The starting design was a nanobody set against a mostly helical face of the target, a putative PIN-family toxin component of a bacterial toxin-antitoxin system. All structures and outcomes described here were computed with a structural model and remain untested predictions.

Target sequence: MKVIIDTNVLLSAAWKDKTPEEVVLWILSQDDWEWVVSEDILTEYREVIHREKFGLDSEILDRWETIIRELTTLIDINIDIEFPRDKRDAKFLACALISQADYFITGDKDFSEAKKIINTTVISVSAFKNLVIQK

Starting nanobody sequence: QVQLVESGGGLVQAGGSLRLSCAASGYTPDFLVAGWFRQAPGKEREGVAAMSSFSDSRLYADSVKGRFTISRDKGKNTVYLQMDSLKPEDTATYYCAARFAGGAPSRERQWGQGTQVTVSS

Predicted structure:
């Protein structure tokens, strides 16, 4: 199983929000699950978690930097694929298409146009916990 | 190279308790993720409990929630599974597993050899 995690979900987990943190831990603890990323996704992760306004402790930052570097599966996005109506999330949608990801865990998002192209289940953090983890 | 060694398994009556230990040997960085898995004869291996170095969250399988507690010894790179109110269906080989920073292969889970837990009625 392959999962893509939106940057805001990662940030929430780094803030120690209960449900995002538990979902990320569960994915990392499963033998048959992969947290997939692209270079563009990793760049966004690093930039966002290091923003001074979020005030994350340096020890927490070092641990999450290590996690996203070492415990993710890097997918090569070598095809120019555009999502004209979802430009802010295009990097995640491109990764979802190329990796054949099973889930994209994000906030309360509606990707009605992109869902016509990708086969990835777009799911909230709470829904993933309730329907995938606790099933 | 890291080697994980489980201990504390054995035979116990239903309702009893056991504490499993998982010690890493050799030079080891801190773990990123650690957990316990179990496999009963004729069944698939299942996750029992998990923890990480990045959070205070602990995960448990529904079948053990409230009865089992995962913990660590911060200074010794040792992970524990406290098993209380044991049931015959908890009978299995228990394995610890961990993923470590910076080691090759850091992305791959390292496994112990397993320890047997047998719960008699």
């Amino acid at each position: 199983m392959k999962v893509i995690i939106d940057t805001n979900v990662l940030l929430s987990a780094a803030w120690k929000d209960k449900t995002p943190e538990e979902v990320v831990l569960w994915i990392l603890s499963q033998d048959d699950w992969e947290w997939v990323v692209s270079e563009d996704i990793l760049t966004e992760y690093r930039e966002v978690i290091h923003r001074e306004k979020f005030g994350l402790d340096s020890e927490i930052l070092d641990r999450w930097e290590t996690i996203i570097r070492e415990l993710t599966t890097l997918i090569d996005i070598n095809i120019d694929i555009e999502f004209p109506r979802d430009k802010r999330d295009a990097k995640f949608l491109a990764c979802a298409l190329i990796s054949q990801a099973d889930y994209f865990i994000t906030g309360d998002k509606d990707f009605s146009e992109a869902k016509k192209i990708i086969n990835t289940t777009v799911i909230s953090v709470s829904a993933f916990k309730n329907l995938v983890i606790q099933k | 190279q890291v080697q994980l060694v489980e201990s504390g398994g054995g035979l116990v009556q239903a309702g009893g308790s056991l504490r499993l230990s998982c010690a890493a040997s050799g030079y080891t960085p801190d773990f990123l993720v650690a957990g316990w898995f179990r496999q009963a004869p004729g069944k698939e291996r299942e996750g029992v409990a998990a923890m990480s170095s990045f959070s205070d969250s602990r995960l448990y399988a529904d079948s053990v929630k409230g009865r089992f507690t995962i913990s660590r010894d911060k200074g010794k790179n040792t992970v524990y599974l406290q098993m209380d109110s044991l049931k015959p269906e908890d009978t299995a080989t228990y394995y610890c597993a961990a993923r470590f920073a910076g080691g090759a292969p850091s992305r791959e889970r390292q496994w112990g050899q397993g320890t047997q837990v047998t719960v008699s009625s």

Residues are numbered sequentially along each chain, not by an antibody scheme. In the binder's CDR1, L32 lay against target T66 and L71, and V33 against L28 and S29. In CDR2, F54 sat among target L25, L28, R63, W64 and I67, L59 covered E22, L25 and W26, and S57 hydrogen-bonded to E21. In CDR3, R99 and R109 hydrogen-bonded to the target backbone, while G102 and R107 met E70. Binder R109 and framework R45 formed salt bridges with target D31. This design served as the initial running best.

## Variant 1

S57Y/S106D/R107K was predicted to bind more weakly than the starting design. In CDR2, Y57 traded the serine's hydrogen bond to target E21 for one to E22 and also reached K18. In CDR3, K107 kept little of the arginine's contact with target E70, and D106 made no lasting contact. Reduced positive charge near E70 may have contributed, but the substitutions were not separated.

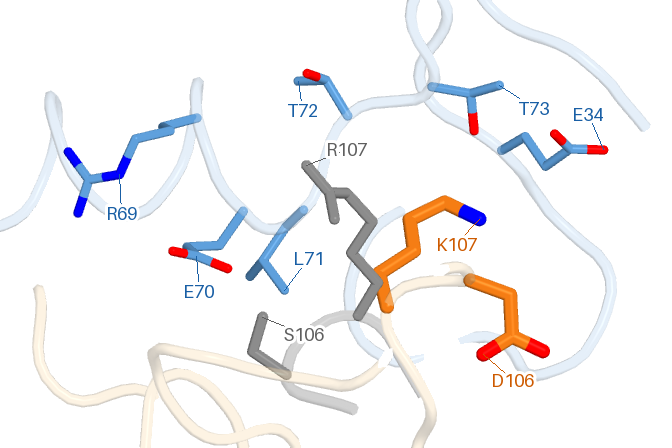
R107K and S106D are shown near target E70, L71 and T72, with old side chains gray, new ones orange and target residues blue. Each close-up shows one of several predicted models, with close polar atoms joined by dashes; some don't hold up in repeat predictions, and the text doesn't count them.

## Variant 2

With F54L/S55G/R99G, predicted binding was greatly reduced. The model could not place the nanobody reliably, so no new contacts could be assigned. The substitutions removed the aromatic ring beside target W64 and I67, the serine beside E21 and the arginine bonded to the L28 backbone, plausibly weakening several anchors at once.

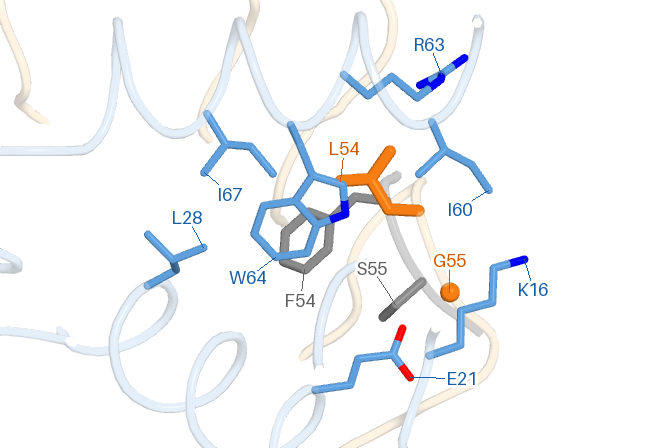
F54L and S55G are shown with target E21, L28, R63, W64 and I67.

## Variant 3

S57H/R99S/G102K was predicted to impair binding. H57 leaned against target E22 and gave up the hydrogen bond to E21, which binder S55 took over. S99 no longer bonded to the target L28 backbone, and K102 lost the glycine's backbone hydrogen bond to E70. With the R109 salt bridge to target D31 also gone, CDR3 seemed less firmly held.

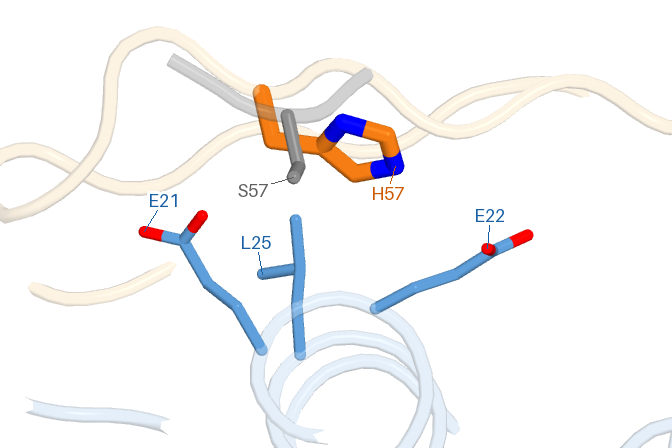
S57H is shown beside target E21, E22 and L25.

## Variant 4

The model rated S52V/S53D/R99V less likely to bind. In CDR2, V52 gained contact with target L25, and D53 replaced a backbone hydrogen bond to R63 with a salt bridge. V99 still touched target L71 but could not hydrogen-bond to L28, and binder F54 lost contact with L25 and L28. These losses may have outweighed the gains.

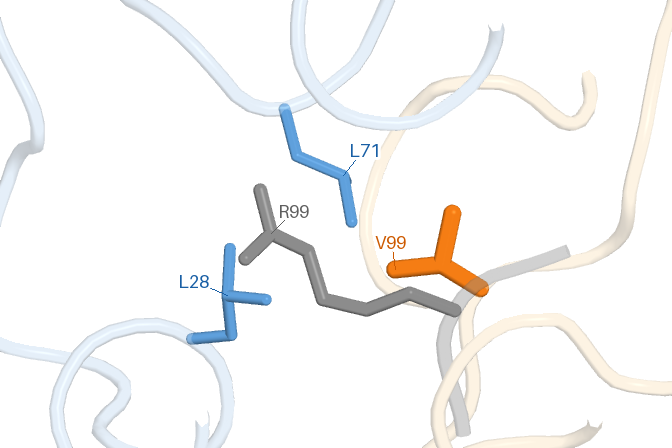
R99V is shown with target L28 and L71.

## Variant 5

L32S was predicted to bind much more weakly. The CDR1 leucine had rested on target T66 and L71, whereas serine only grazed L71. Binder R109 and W111 gained contacts around target D31, but these apparently could not make up for the lost nonpolar packing.

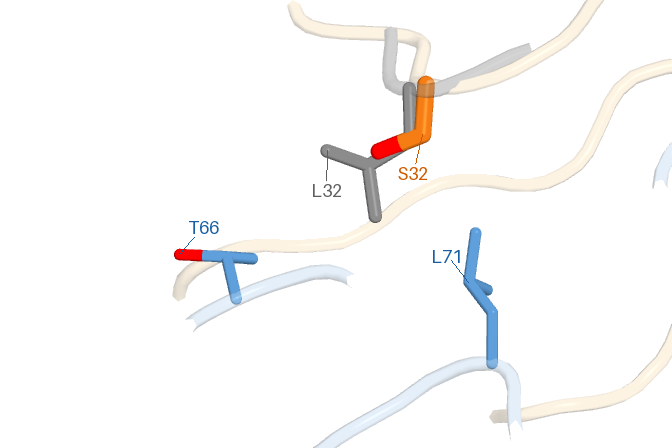
L32S is shown with target T66 and L71.

## Variant 6

L32E was expected to hurt binding severely. No dependable arrangement of the complex emerged. A carboxylate is costly to bury against nonpolar surface such as target L71, and together with the serine result this suggested that position 32 needed a hydrophobic side chain.

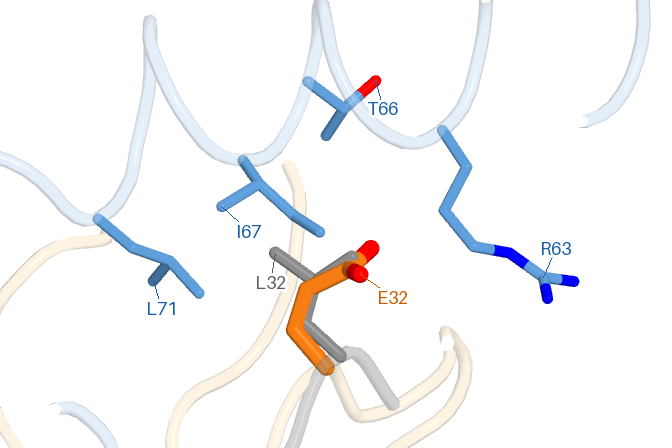
L32E is shown with target R63, T66, I67 and L71.

## Variant 7

S52N reduced predicted binding. Asparagine reached target L25, which the serine had only brushed, while nearby binder F54 lost contact with L25 and L28. A polar amide was probably a poor partner for this nonpolar patch.

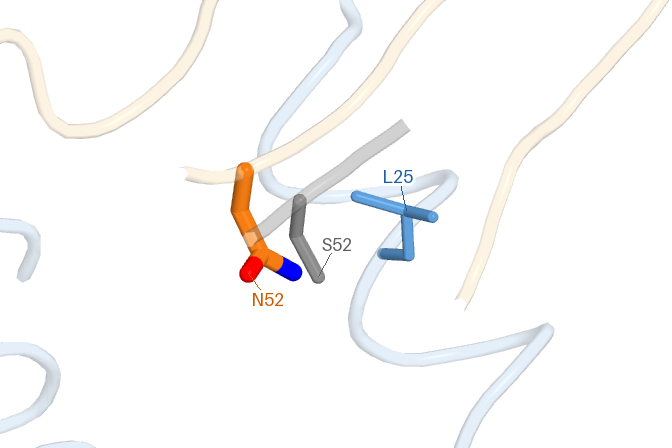
S52N is shown beside target L25.

## Variant 8

R107T left predicted binding essentially unchanged. Threonine kept only a faint touch on target E70, suggesting that the arginine's contact there contributed little. The starting design remained the running best.

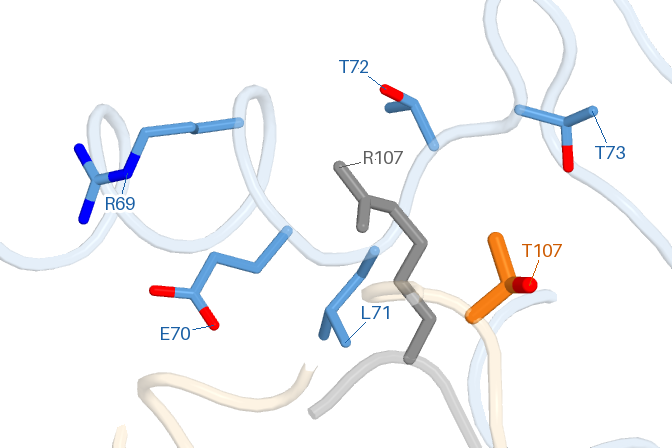
R107T is shown near target E70, L71 and T72.

## Variant 9

S57A/R99K/R109L was predicted to bind more tightly and became the running best. A57 stayed against target E21, and binder S55 took over the hydrogen bond to it. K99 preserved both the bond to the target L28 backbone and the contact with L71, as a long side chain with a donor at its tip can. L109 rested against target D31, although the hydrogen bonds of R109 and the salt bridges from R109 and R45 disappeared. Those bridges were evidently dispensable, but the contacts did not reveal the source of the gain.

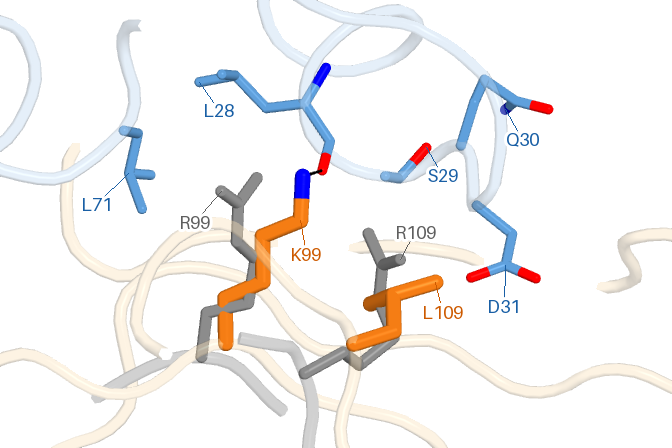
R109L and R99K are shown with target L28, S29, Q30, D31 and L71.

## Variant 10

S55A made no appreciable difference to predicted binding and was not kept. Alanine lost the serine's hydrogen bond to target E21, but the backbone at binder D56 and A57 bonded to E21 instead, and D56 met K16. The loop seemed able to satisfy this glutamate in more than one way.

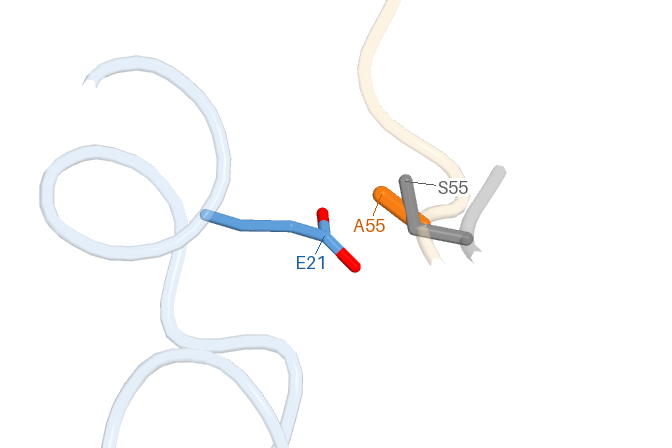
S55A is shown beside target E21.

## Variant 11

S52L was predicted to improve binding and was carried forward. Where serine had scarcely reached target L25, leucine lay against both L25 and E21. Binder A50 also met L25, while S55 lost some contact with E21. Leucine is similar in size to the asparagine tried earlier, so its nonpolar character probably explained the benefit.

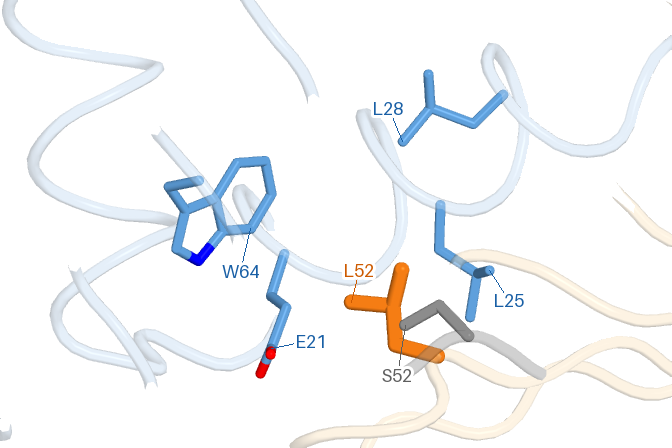
S52L is shown with target E21, L25, L28 and W64.

## Variant 12

With G102N, predicted binding stayed about the same, and glycine was retained. The hydrogen bond to target E70 survived, as suits a bond made through the backbone. A new bond from binder S106 to the E70 backbone brought no evident advantage.

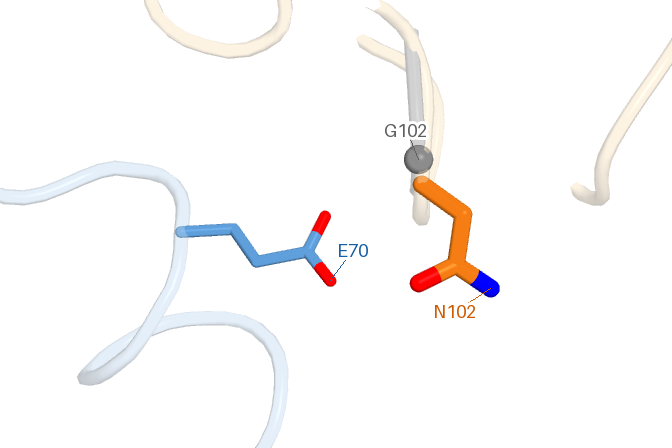
G102N is shown beside target E70.

## Variant 13

G103I was expected neither to help nor to hurt, and the running best stood. Neither glycine nor isoleucine at this CDR3 position made lasting contact with the target.

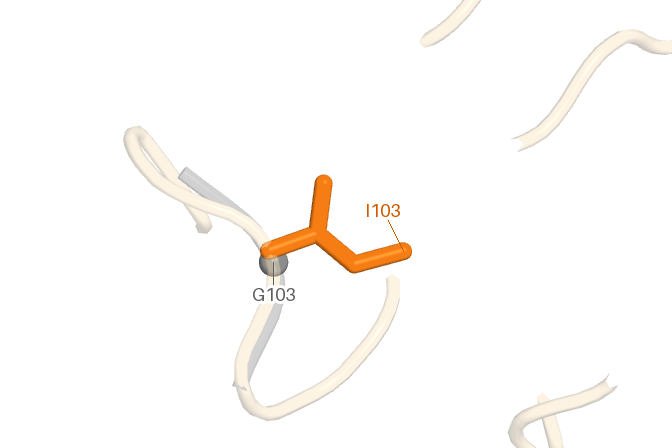
G103I is shown with no target residue close enough to draw.

## Variant 14

V33F/L59S/S106K was far less likely to bind, by the model. F33 added target L25 to the valine's contacts, but S59 lost E22 and W26, and K106 lost the serine's hydrogen bond to E70. Binder K99 formed a salt bridge with E70 and released the L28 backbone, while binder L32 lost target L71. The bulky ring may have displaced its neighbors as the smaller serine uncovered W26, though no single cause was isolated.

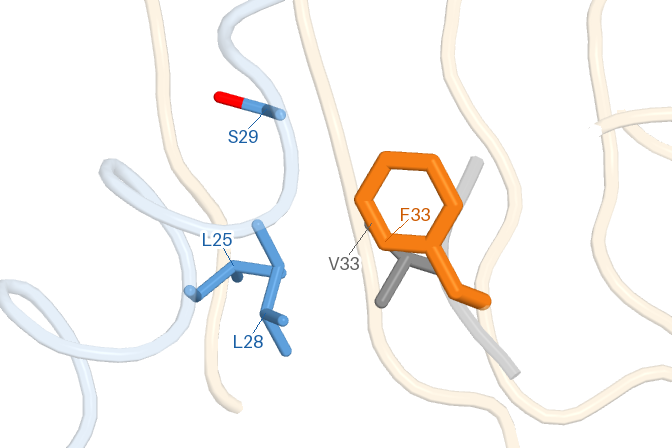
V33F is shown with target L25, L28 and S29.

## Variant 15

F31I/G103I/P105N improved predicted binding and became the running best. None of these CDR1 and CDR3 positions touched the target steadily before or after, so contacts did not explain the result. Because G103I alone had been neutral, the gain probably involved F31I, P105N or the combination, perhaps through loop shape.

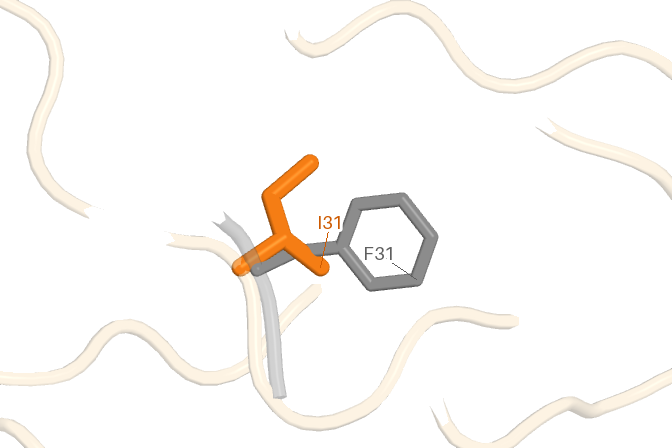
F31I is shown with no target residue near enough to draw.

## Variant 16

L32P/F54W/A101V was predicted to bind more weakly than the running best. P32 gave up the leucine's contacts with target R63, T66 and L71 and only skimmed I67. W54 kept the phenylalanine's partners, although binder L52 lost target W64, and V101 gained contact with T66 and E70. Given the earlier results at position 32, losing the leucine was a likely cause.

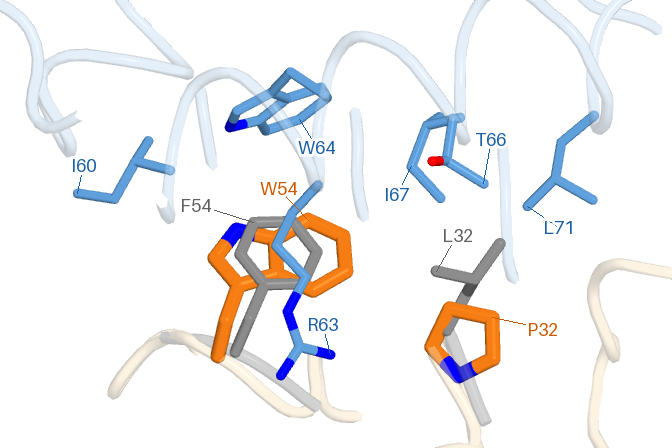
F54W and L32P are shown with target R63, W64, T66, I67 and L71.

## Variant 17

M51F/L52T/R107L sharply reduced predicted binding. F51, like the methionine, hardly reached target L25, and L107 kept the contacts that the arginine by then made with L71 and T72. T52 retained target L25 but lost E21 and W64. Binder A50 also left L25, and binder D30 lost a salt bridge with target R63. The contacts pointed toward position 52, though the bulkier F51 could also have disturbed CDR2.

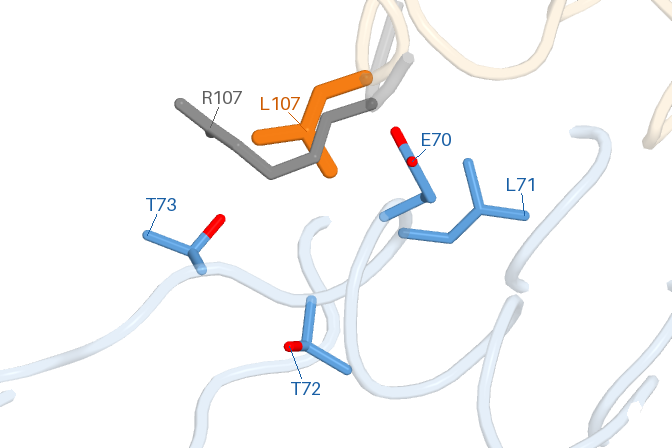
R107L is shown with target E70, L71, T72 and T73.

## Variant 18

L52A/G102N/S106A was expected to hurt binding. A52 lost target E21 and W64 and kept only slight contact with L25. N102 preserved the backbone bond to E70, but A106 lost the serine's hydrogen bond to it. Binder F54 shifted from target R63 toward V24 and L25, and the D30 salt bridge disappeared. Since G102N had been neutral earlier, the two alanines were the likelier causes.

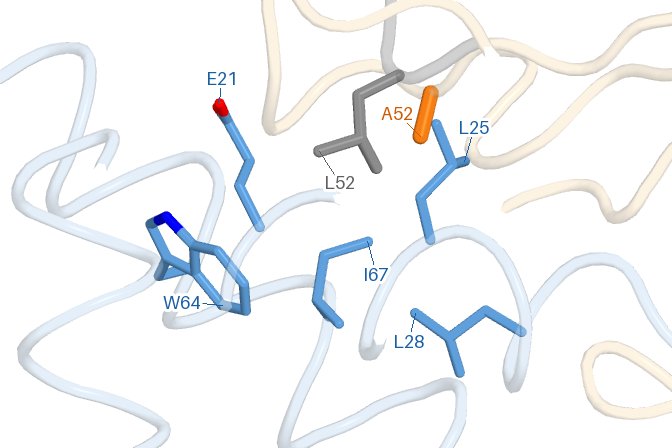
L52A is shown with target E21, L25, L28, W64 and I67.

## The resulting design

Variant 15 was the overall best, carrying F31I/S52L/S57A/R99K/G103I/P105N/R109L relative to the start. It was predicted to bind much more tightly than the starting design, with a confidently modelled interface.

Final nanobody sequence: QVQLVESGGGLVQAGGSLRLSCAASGYTPDILVAGWFRQAPGKEREGVAAMLSFSDARLYADSVKGRFTISRDKGKNTVYLQMDSLKPEDTATYYCAAKFAGIANSRELQWGQGTQVTVSS

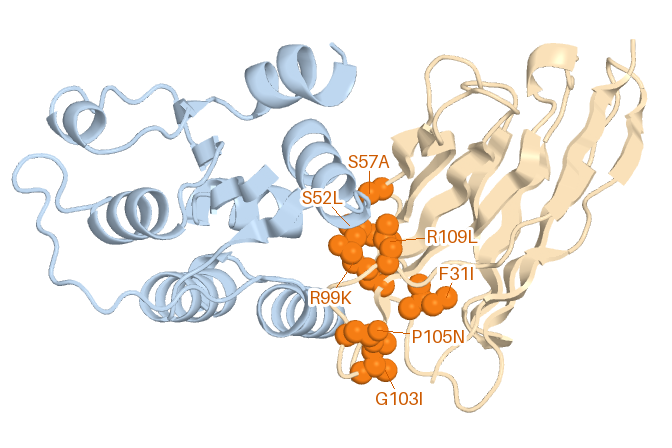
The final complex is shown with the target pale blue, the binder pale orange and side chains that differ from the start as orange spheres.

The predictions favored nonpolar coverage of the target's helices. Single substitutions supported leucine at binder position 32, against target T66 and L71, and at position 52, against L25 and W64. The best design also kept V33 against target L28 and S29, F54 against W64 and I67, and L59 against L25 and W26, though these were only changed alongside other residues.

Around this core, the predictions favored a long hydrogen-bond donor, lysine or arginine, at binder position 99 for the target L28 backbone, again on evidence from combined substitutions. Small residues at 55 and 57 suited target E21. Binder G102 and S106 bonded to E70, and binder D30 paired with R63. Position 107 tolerated threonine, and salt bridges to target D31 were not needed.

The changes to avoid, by the model, were polar or charged residues at binder position 32 and small or polar replacements for leucine at 52. Combinations that shortened residue 99 or replaced V33, F54 or L59 also fared poorly, even when they added a salt bridge.